Student: The target is a GNAT family N-acetyltransferase, with this sequence: MISIALIDTKHPFYPLEQELRNKILLRPIGVPDHAWEMHDEKSWHFVAVENETVIGCVVLVPLNPEQTKTQLMQMAVETNQQGKGVGKLLVKELIAFSKSKGIKEVICHARDNAVPFYLSLGFEIYDDPFVEVGIQHYHMRINL

The starting design is this minibinder: KIKEEDLSEESKKLLKEFRKEMEERITKVVERIEKLGKLDEFFEHFSFELLKFAVKQLFFEFLDKGLSPEEAMEEVRKAFKEMMKNLWERVNQ

Co-folded model of the target and the binder:
């Protein structure tokens, strides 16, 4: 059974989240461990847990002092858990939390193949598309 | 610790110039991956946005150690060169 937990950087699962991000997001591209933690203390962390093991995560980063505008970042799912809907579970919980917290907007940046995933979760495309590293991306948001 | 609002104009310029260089080099990798039909697999884990933040964090860490902006950026370039080597090795497997 997979459960989603909201944690902070002091939670016992945080080191497991760090290792998952290192393993899935950083090491495959040769980036040093922990290179993407500068926002972690101010952010909300959602982890997917199975058998006391973190198998997925996503980070919600506040973008303004009032914490009403946020960005979804750093989604990682353990390689042998991909295709099992873990990412959808994480984002559903992130959206539910955002509503309860009074957050007004969650944004993300999506490539073409990720757009259907976020549309199915209630995100919409906004603003003009943009090109990054030669690949078209979309600004996506959900207003709450 | 050095915060983004504390960055000198020289540091901001170096970061901006390096981000442009990074994007040019990563674009070449992405073009090769596209020809191989592996874009979805590659982008499952790769994010240029994350790379930009990782580079910025590394640059701040070197500034915190007392390196000048130019020295800090040179260390970042070394780390990036190693990353590019790893990316090309993965692409060419």
């Amino acid at each position: 059974m997979i459960s989603i937990a909201l944690i902070d950087t002091k939670h016992p699962f945080y080191p497991l989240e760090q290792e998952l991000r290192n393993k899935i997001l950083l090491r495959p591209i040769g980036v040093p461990d922990h290179a993407w933690e500068m926002h972690d203390e101010k952010s909300w962390h959602f982890v997917a847990v199975e058998n006391e093991t973190v198998i997925g995560c996503v980070v919600l980063v506040p973008l303004n002092p009032e914490q009403t505008k946020t960005q979804l970042m750093q989604m990682a799912v353990e390689t042998n858990q991909q295709g099992k809907g873990v990412g959808k579970l994480l984002v559903k919980e992130l959206i539910a939390f955002s509503k309860s917290k009074g957050i007004k907007e969650v944004i993300c940046h999506a490539r073409d193949n990720a757009v259907p995933f976020y549309l199915s979760l209630g995100f919409e495309i906004y603003d003009d598309p943009f090109v990054e590293v030669g690949i078209q991306h979309y600004h996506m948001r959900i207003n709450l | 610790k050095i915060k983004e609002e504390d960055l000198s104009e020289e540091s901001k310029k170096l970061l901006k110039e390096f981000r442009k260089e990074m994007e040019e080099r990563i674009t070449k990798v992405v073009e090769r991956i596209e020809k191989l039909g592996k874009l979805d697999e590659f982008f499952e884990h790769f994010s240029f946005e994350l790379l930009k933040f990782a580079v910025k964090q590394l640059f701040f860490e070197f500034l915190d150690k007392g390196l000048s902006p130019e020295e800090a950026m040179e260390e970042v370039r070394k780390a990036f060169k190693e990353m590019m080597k790893n990316l090309w090795e993965r692409v060419n497997q």

All structures and binding effects discussed here are computed, not measured.

What does E44R/L50N/N86K do? Binder Leu50, in helix 3, packs against target Leu25, Trp36 and Gln74, while Glu44 and Asn86 only graze target Gln82 and Gly30, respectively.

Tutor: The modelled interface improves, and this mutant becomes the reference for later comparisons. Asn50 keeps only target Trp36, Arg44 and Lys86 remain peripheral, and binder Phe53 gains target His39. Helix 3 may settle better, but no single change can take the credit.

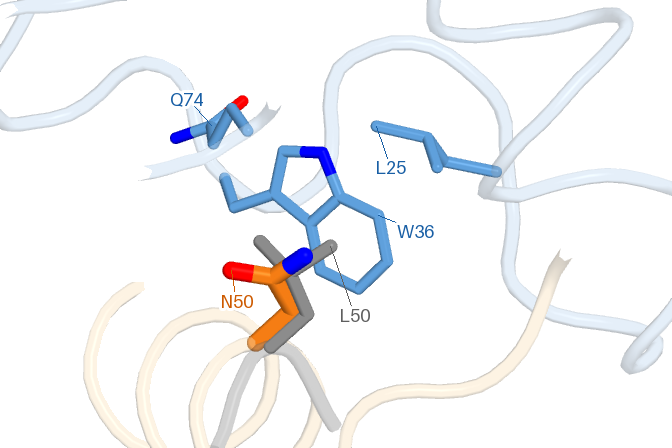
L50N beside target Leu25, Trp36 and Gln74, with the old side chain gray, the new one orange and target residues blue. The close-ups each come from a single predicted structure, whose polar contacts are dashed; the text follows the consensus of the predictions, so the two can differ.

Student: And F53M/R90L? Phe53 rests on target His39 and Met73, and Arg90, in helix 4, hydrogen-bonds to the backbone of target Pro28.

Tutor: The pair is predicted to be helpful and joins the reference. Met53 lies against target Trp36, Met38 and His39, perhaps because a flexible chain fits there better than a rigid ring. Leu90 hardly reaches Pro28, but binder Phe46 gains target Val133 and Glu49 gains target Met73.

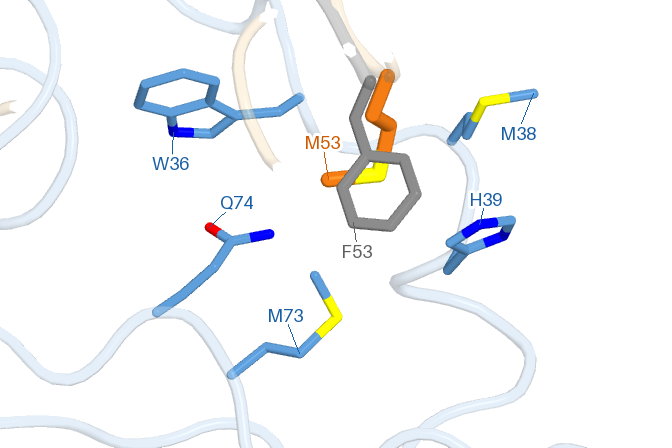
F53M with target Trp36, Met38, His39, Met73 and Gln74.

Student: What about L39E/F60I? Leu39, in helix 2, covers target Ile135, and Phe60 covers target Met38.

Tutor: The modelled interface deteriorates sharply, so the reference stays. Glu39 finds no steady partner, Ile60 only brushes Met38, and binder Asp40 loses its bonds to target Arg111 and Asn113. Both hydrophobic patches probably need the cover they had.

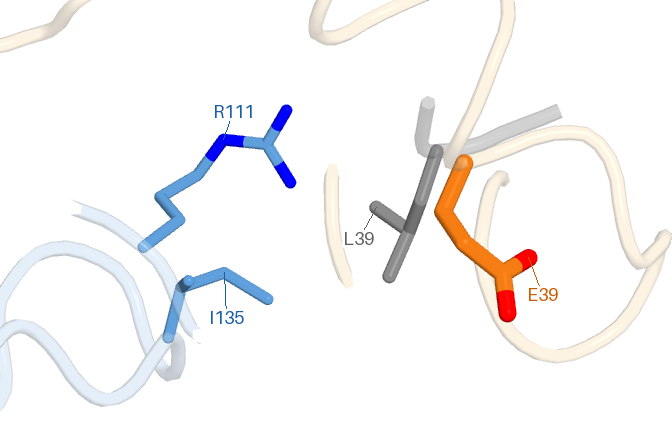
L39E with target Arg111 and Ile135.

Student: How does F48M/A79I fare? Phe48 sits on target Glu132 and Val133, while Ala79 has no steady contact.

Tutor: It is predicted to be harmless, with no real gain, and is not carried forward. Met48 keeps both partners, suggesting that an aromatic ring is optional there. Ile79 reaches target Pro32 without evident benefit.

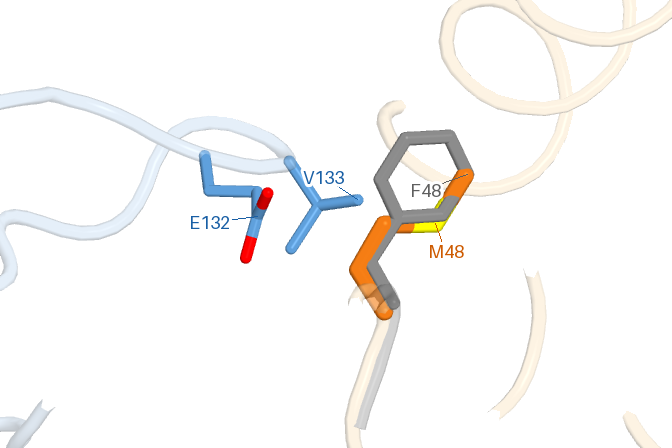
F48M with target Glu132 and Val133.

Student: What of E34Q/L39A/D40A/F48N? Glu34 grazes target Ile135 and Leu39 packs on it. Asp40 bonds to target Arg111 and Asn113, and Phe48 meets target Glu132 and Val133.

Tutor: This is predicted to be very harmful. Gln34 bonds to the backbone of target Gly134, but neither alanine holds a contact and Asn48 lets go of Val133. Losing hydrophobic cover and a salt bridge together likely outweighs the new bond.

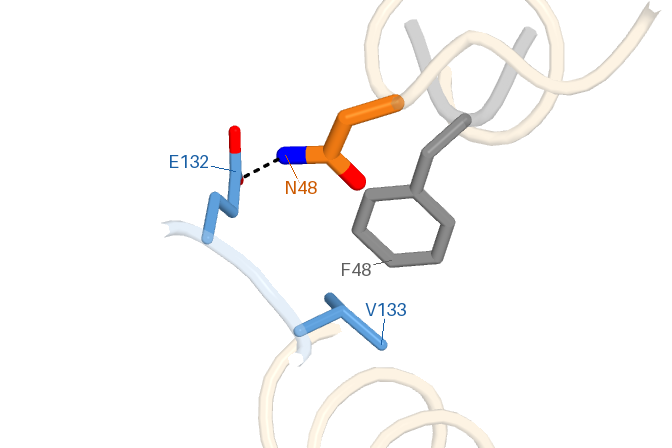
F48N with target Glu132 and Val133.

Student: And I26L/F43E/N50H? Ile26, in helix 1, touches target Val133, Phe43 spans target Arg111, Val133 and Ile135, and Asn50 meets target Trp36.

Tutor: The modelled interface deteriorates badly. Leu26 keeps its partner and His50 gains contacts, but Glu43 leaves Val133, and binder Glu23 and Asp40 lose their polar bonds. Even with Arg111 nearby, an acid seems a poor substitute for a ring on this hydrophobic patch.

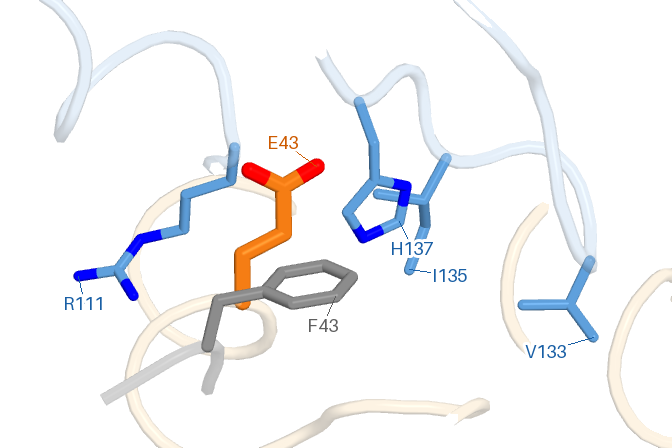
F43E with target Arg111, Val133, Ile135 and His137.

Student: What happens with Q57K/F60Y/L87T? Gln57 hydrogen-bonds to the target backbone at His34, Glu37 and Met38. Phe60 lies on target Met38, and Leu87 on target Ile29.

Tutor: The predicted harm is large. Tyr60 keeps Met38 and Thr87 bonds to Ile29's backbone, but Lys57 makes none of glutamine's hydrogen bonds. An amide can both donate and accept them, whereas lysine only donates, which may explain the loss.

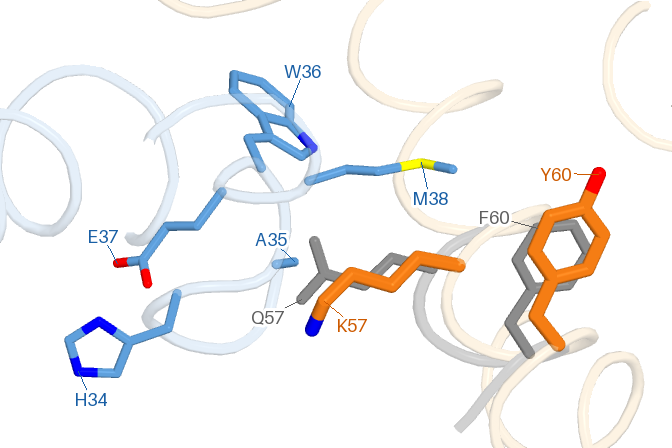
Q57K/F60Y with target His34, Ala35, Trp36, Glu37 and Met38.

Student: Consider E23K/L39V/E49F/N50Q. Glu23 bonds to target Val133's backbone, and Glu49 to target Gln71 and His109. Leu39 and Asn50 rest on target Ile135 and Trp36, respectively.

Tutor: Together they are predicted to be strongly harmful. Lys23 and Val39 scarcely reach their partners, and Phe49 packs on target Trp36 and Met73 without hydrogen bonds. Gln50 gains the backbone of target Leu25, but that apparently cannot replace what the acids supplied.

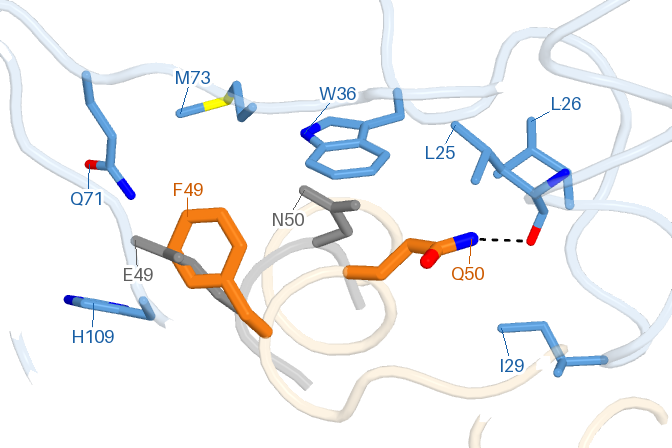
E49F/N50Q with target Leu25, Trp36, Gln71, Met73 and His109.

Student: What about H45V/Q57L? His45 bonds to target Ile24's backbone and leans on target Pro28, while Gln57 holds the target backbone around Glu37.

Tutor: The modelled interface deteriorates greatly. Val45 still meets Pro28 and Leu57 meets target Met38, but neither side chain can hydrogen-bond. These backbone sites seem to need polar partners.

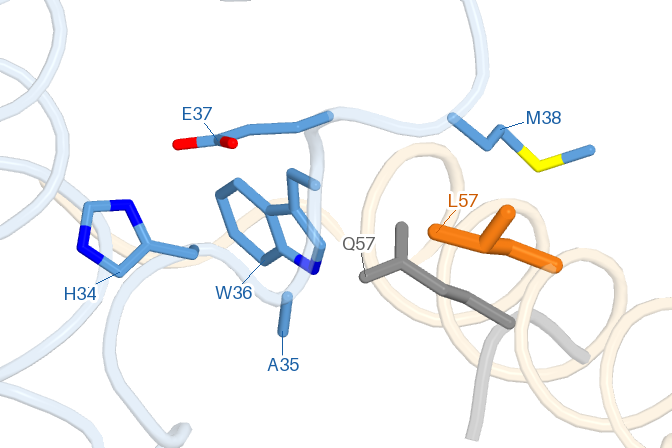
Q57L with target His34, Ala35, Trp36, Glu37 and Met38.

Student: And E31K/H45V? Glu31 has no steady contact, and His45 has target Ile24 and Pro28.

Tutor: This is predicted to be harmful, though less so than the previous mutant. Lys31 stays clear of the target, while Val45 packs on Ile24 without the hydrogen bond. The comparison suggests that His45 matters and that losing Gln57 added further damage.

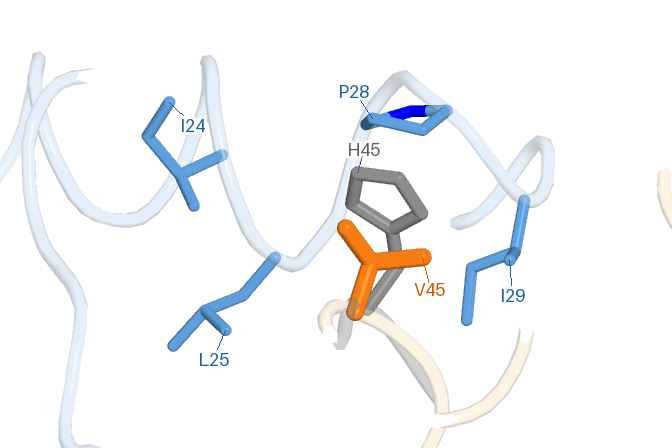
H45V with target Ile24, Leu25, Pro28 and Ile29.

Student: How about L39P/H45Y/F46M/L87R? Leu39 touches target Ile135, and His45 target Ile24 and Pro28. Phe46, in a loop, bridges target Ile29 and Val133, and Leu87 also meets Ile29.

Tutor: It is predicted to be severely harmful, and no reliable binding pose emerges, so new contacts cannot be read. Proline may distort helix 2, and arginine may suit the hydrophobic Ile29 poorly.

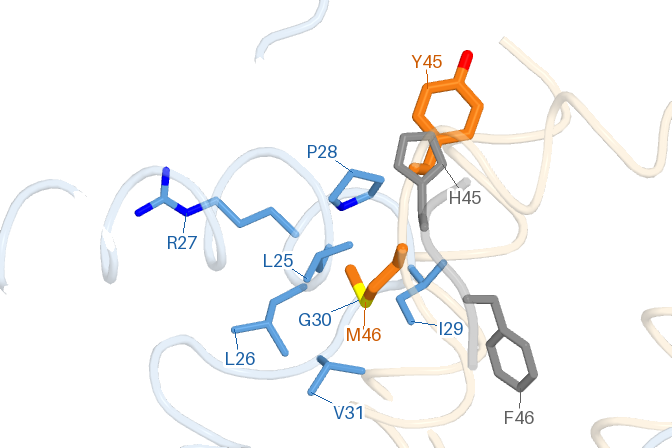
H45Y/F46M laid onto the reference pose, with target Leu25, Pro28, Ile29 and Val31.

Student: What does F46L/L51N do? Phe46 links target Ile29 and Val133, while Leu51 skims target Val31 and Trp36.

Tutor: The modelled interface deteriorates steeply. Asn51 still skims the same residues, but Leu46 holds nothing, and binder Glu23 and Phe43 both lose Val133. Phenylalanine's reach probably helps hold this cluster together.

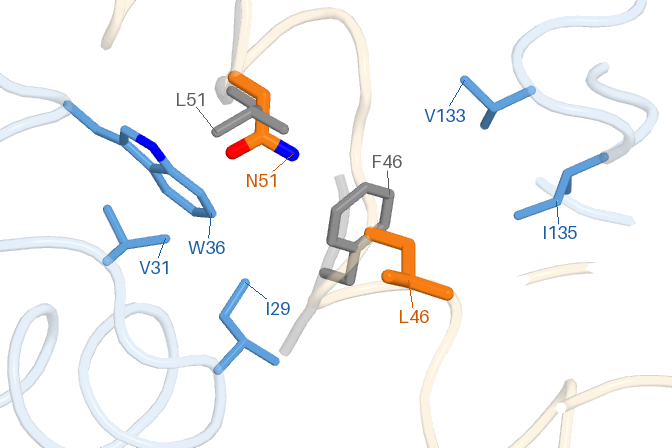
F46L/L51N with target Ile29, Val31, Trp36, Val133 and Ile135.

Student: And E34L/R44W/L87M? Glu34 grazes target Ile135, Arg44 grazes target Ile24, Leu25 and Gln82, and Leu87 packs on target Ile29.

Tutor: The mutant is predicted to be very harmful. The new side chains make only glancing contacts, binder Glu23 loses target Val133, and Phe43 loses target Arg111. Bulky Trp44 might shift the binder, though the contacts do not identify a cause.

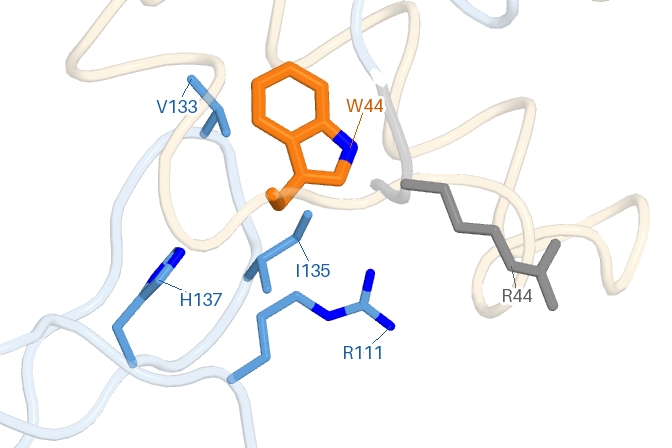
R44W, with the old binder laid onto the new pose, beside target Arg111, Val133, Ile135 and His137.

Student: What of E23D/H45V/L87M/E89K? Glu23 and His45 bond to the target backbone at Val133 and Ile24, respectively. Leu87 meets target Ile29, and Glu89 has no steady partner.

Tutor: The modelled interface deteriorates. Asp23 keeps the bond but not the packing, Met87 keeps Ile29, and Lys89 stays free. Val45 again lacks histidine's hydrogen bond, a plausible cause shared with E31K/H45V.

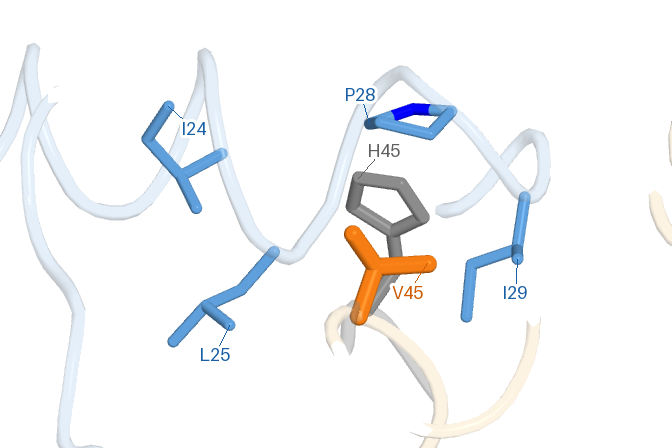
H45V with target Ile24, Leu25, Pro28 and Ile29.

Student: How does M83L/L87N fare? In helix 4, Met83 lies along target Ile29, Gly30 and Val31, with Leu87 also on Ile29.

Tutor: It is predicted to do major harm. Both replacements only brush that loop, and binder Met53 loses target Trp36 and Met38. The loop seems to favor long, nonpolar partners.

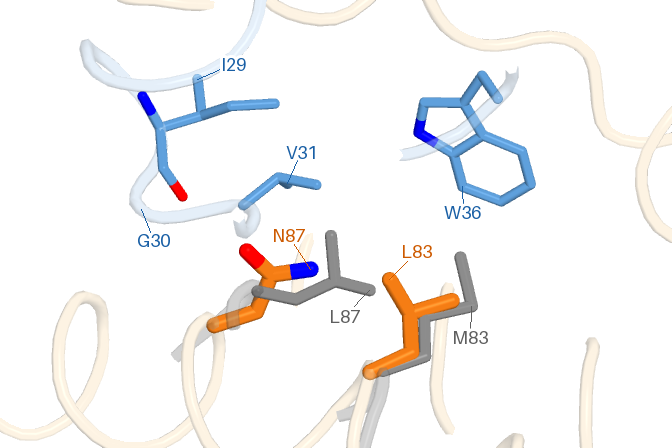
M83L/L87N, with the old binder laid onto the new pose, beside target Ile29, Gly30, Val31 and Trp36.

Student: And V30I/D40E/F43Y/R44M? Val30 and Phe43 share target Val133 and Ile135, Asp40 bonds to target Arg111 and Asn113, and Arg44 is peripheral.

Tutor: The modelled interface deteriorates heavily. Ile30 keeps its partners and Met44 stays marginal, but Glu40 loses both bonds and Tyr43 leaves Val133. This region may have little room for even slightly larger side chains.

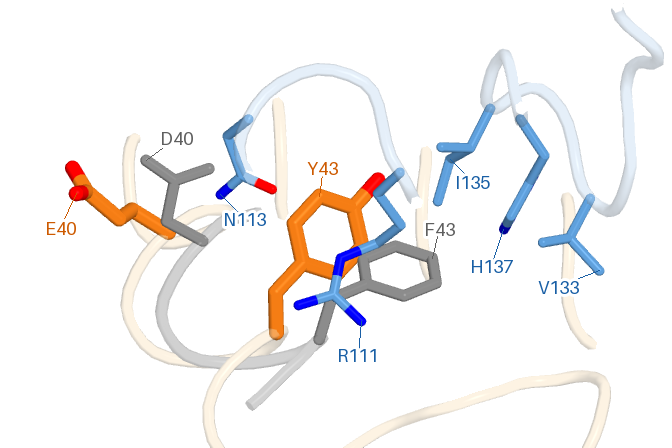
D40E/F43Y with target Arg111, Asn113, Val133, Ile135 and His137.

Student: What about E34M/F46Y/E49K/L87K? Glu34 grazes target Ile135, Phe46 and Leu87 share target Ile29, and Glu49 bonds to target Gln71 and His109.

Tutor: These changes are predicted to be extremely harmful, leaving no trustworthy pose. Reversing the charge at binder position 49 and putting lysine beside Ile29 are possible reasons, but there are no contacts to confirm them.

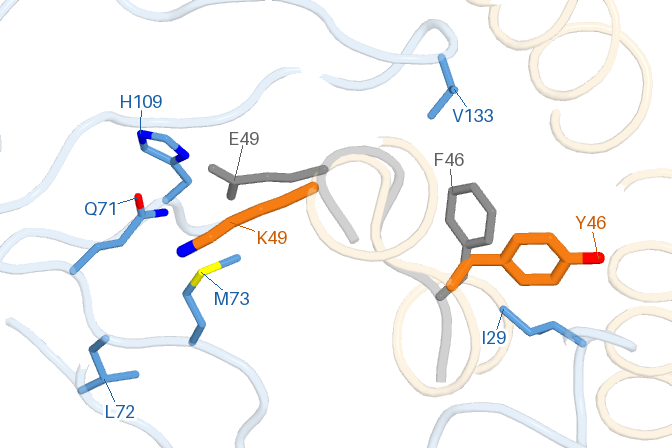
F46Y/E49K laid onto the reference pose, with target Ile29, Gln71, Met73, His109 and Val133.

Student: Consider H45L/A54M/L90Y. His45 bonds to target Ile24, Ala54 sits against target Ala35, and Leu90 grazes target Pro28.

Tutor: The modelled interface deteriorates drastically. Leu45 loses the hydrogen bond and Tyr90 stays marginal. Met54 adds target Val31 and Trp36, but its bulk may crowd a close approach, since the mutants carrying H45V with Gln57 intact suffer less.

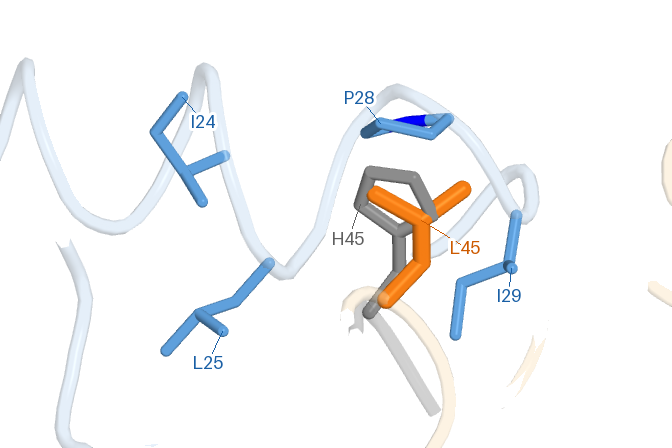
H45L with target Ile24, Leu25, Pro28 and Ile29.

Student: And I33A/E34Q/K52Y/L87M? Ile33 has no steady contact, Glu34 grazes target Ile135, Lys52 forms a salt bridge with target Glu132, and Leu87 rests on target Ile29.

Tutor: The modelled interface improves, making this the new reference. Ala33, Gln34 and Tyr52 have no steady partners, while Met87 keeps Ile29. Binder Arg19 takes over the salt bridge to Glu132, and Gln57 adds packing and a backbone bond at target Trp36. The benefit may therefore be indirect, and no single change is isolated.

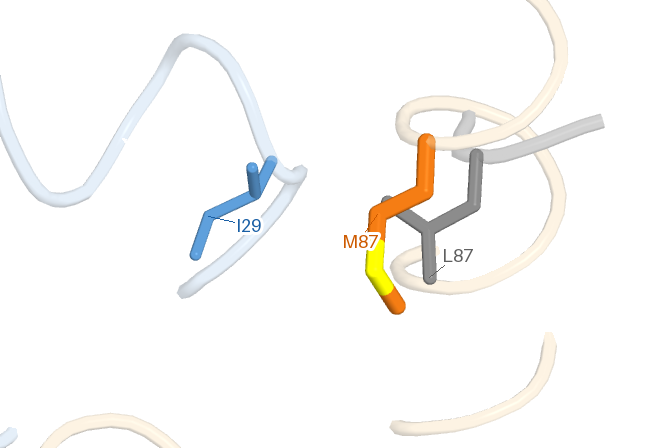
L87M with target Ile29.

Student: Which design is best overall?

Tutor: That last mutant, whose modelled interface is confident and greatly improved over the start. It carries I33A/E34Q/E44R/L50N/K52Y/F53M/N86K/L87M/R90L.

Its sequence is: KIKEEDLSEESKKLLKEFRKEMEERITKVVERAQKLGKLDEFFRHFSFENLYMAVKQLFFEFLDKGLSPEEAMEEVRKAFKEMMKKMWELVNQ

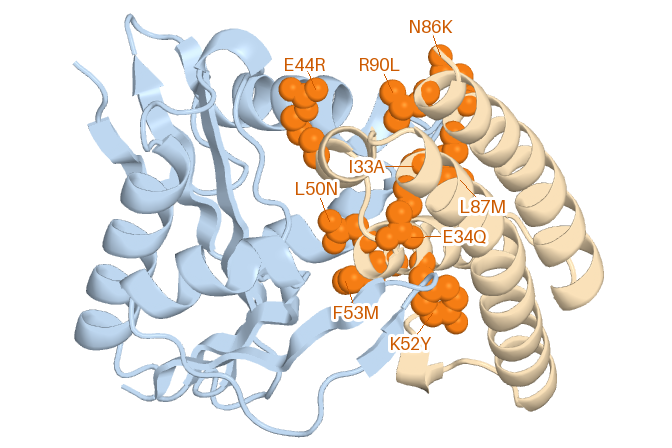
The whole final complex, target pale blue and binder pale orange, with side chains that differ from the start as orange spheres.

Student: So what does this target want from a binder?

Tutor: The predictions favor close hydrophobic cover on target Val133 and Ile135, supplied by binder Ile26, Val30, Leu39, Phe43 and Phe46, with phenylalanine or methionine at 48. The target's Ile29 loop suits Met83 and leucine or methionine at 87, while its Trp36 to His39 stretch suits Met53, a small Ala54 and Phe60.

They also favor precisely placed polar groups: binder Glu23, His45 and Gln57 for the target backbone, Asp40 for target Arg111 and Asn113, Glu49 for target Gln71 and His109, and a positive partner such as Arg19 for target Glu132.

They disfavor replacing those hydrogen-bonding groups with nonpolar ones, reversing their charges, or putting short or charged residues on the hydrophobic patches. Even conservative changes near target Arg111 look risky. Since every mutant combines changes, these preferences remain inferences.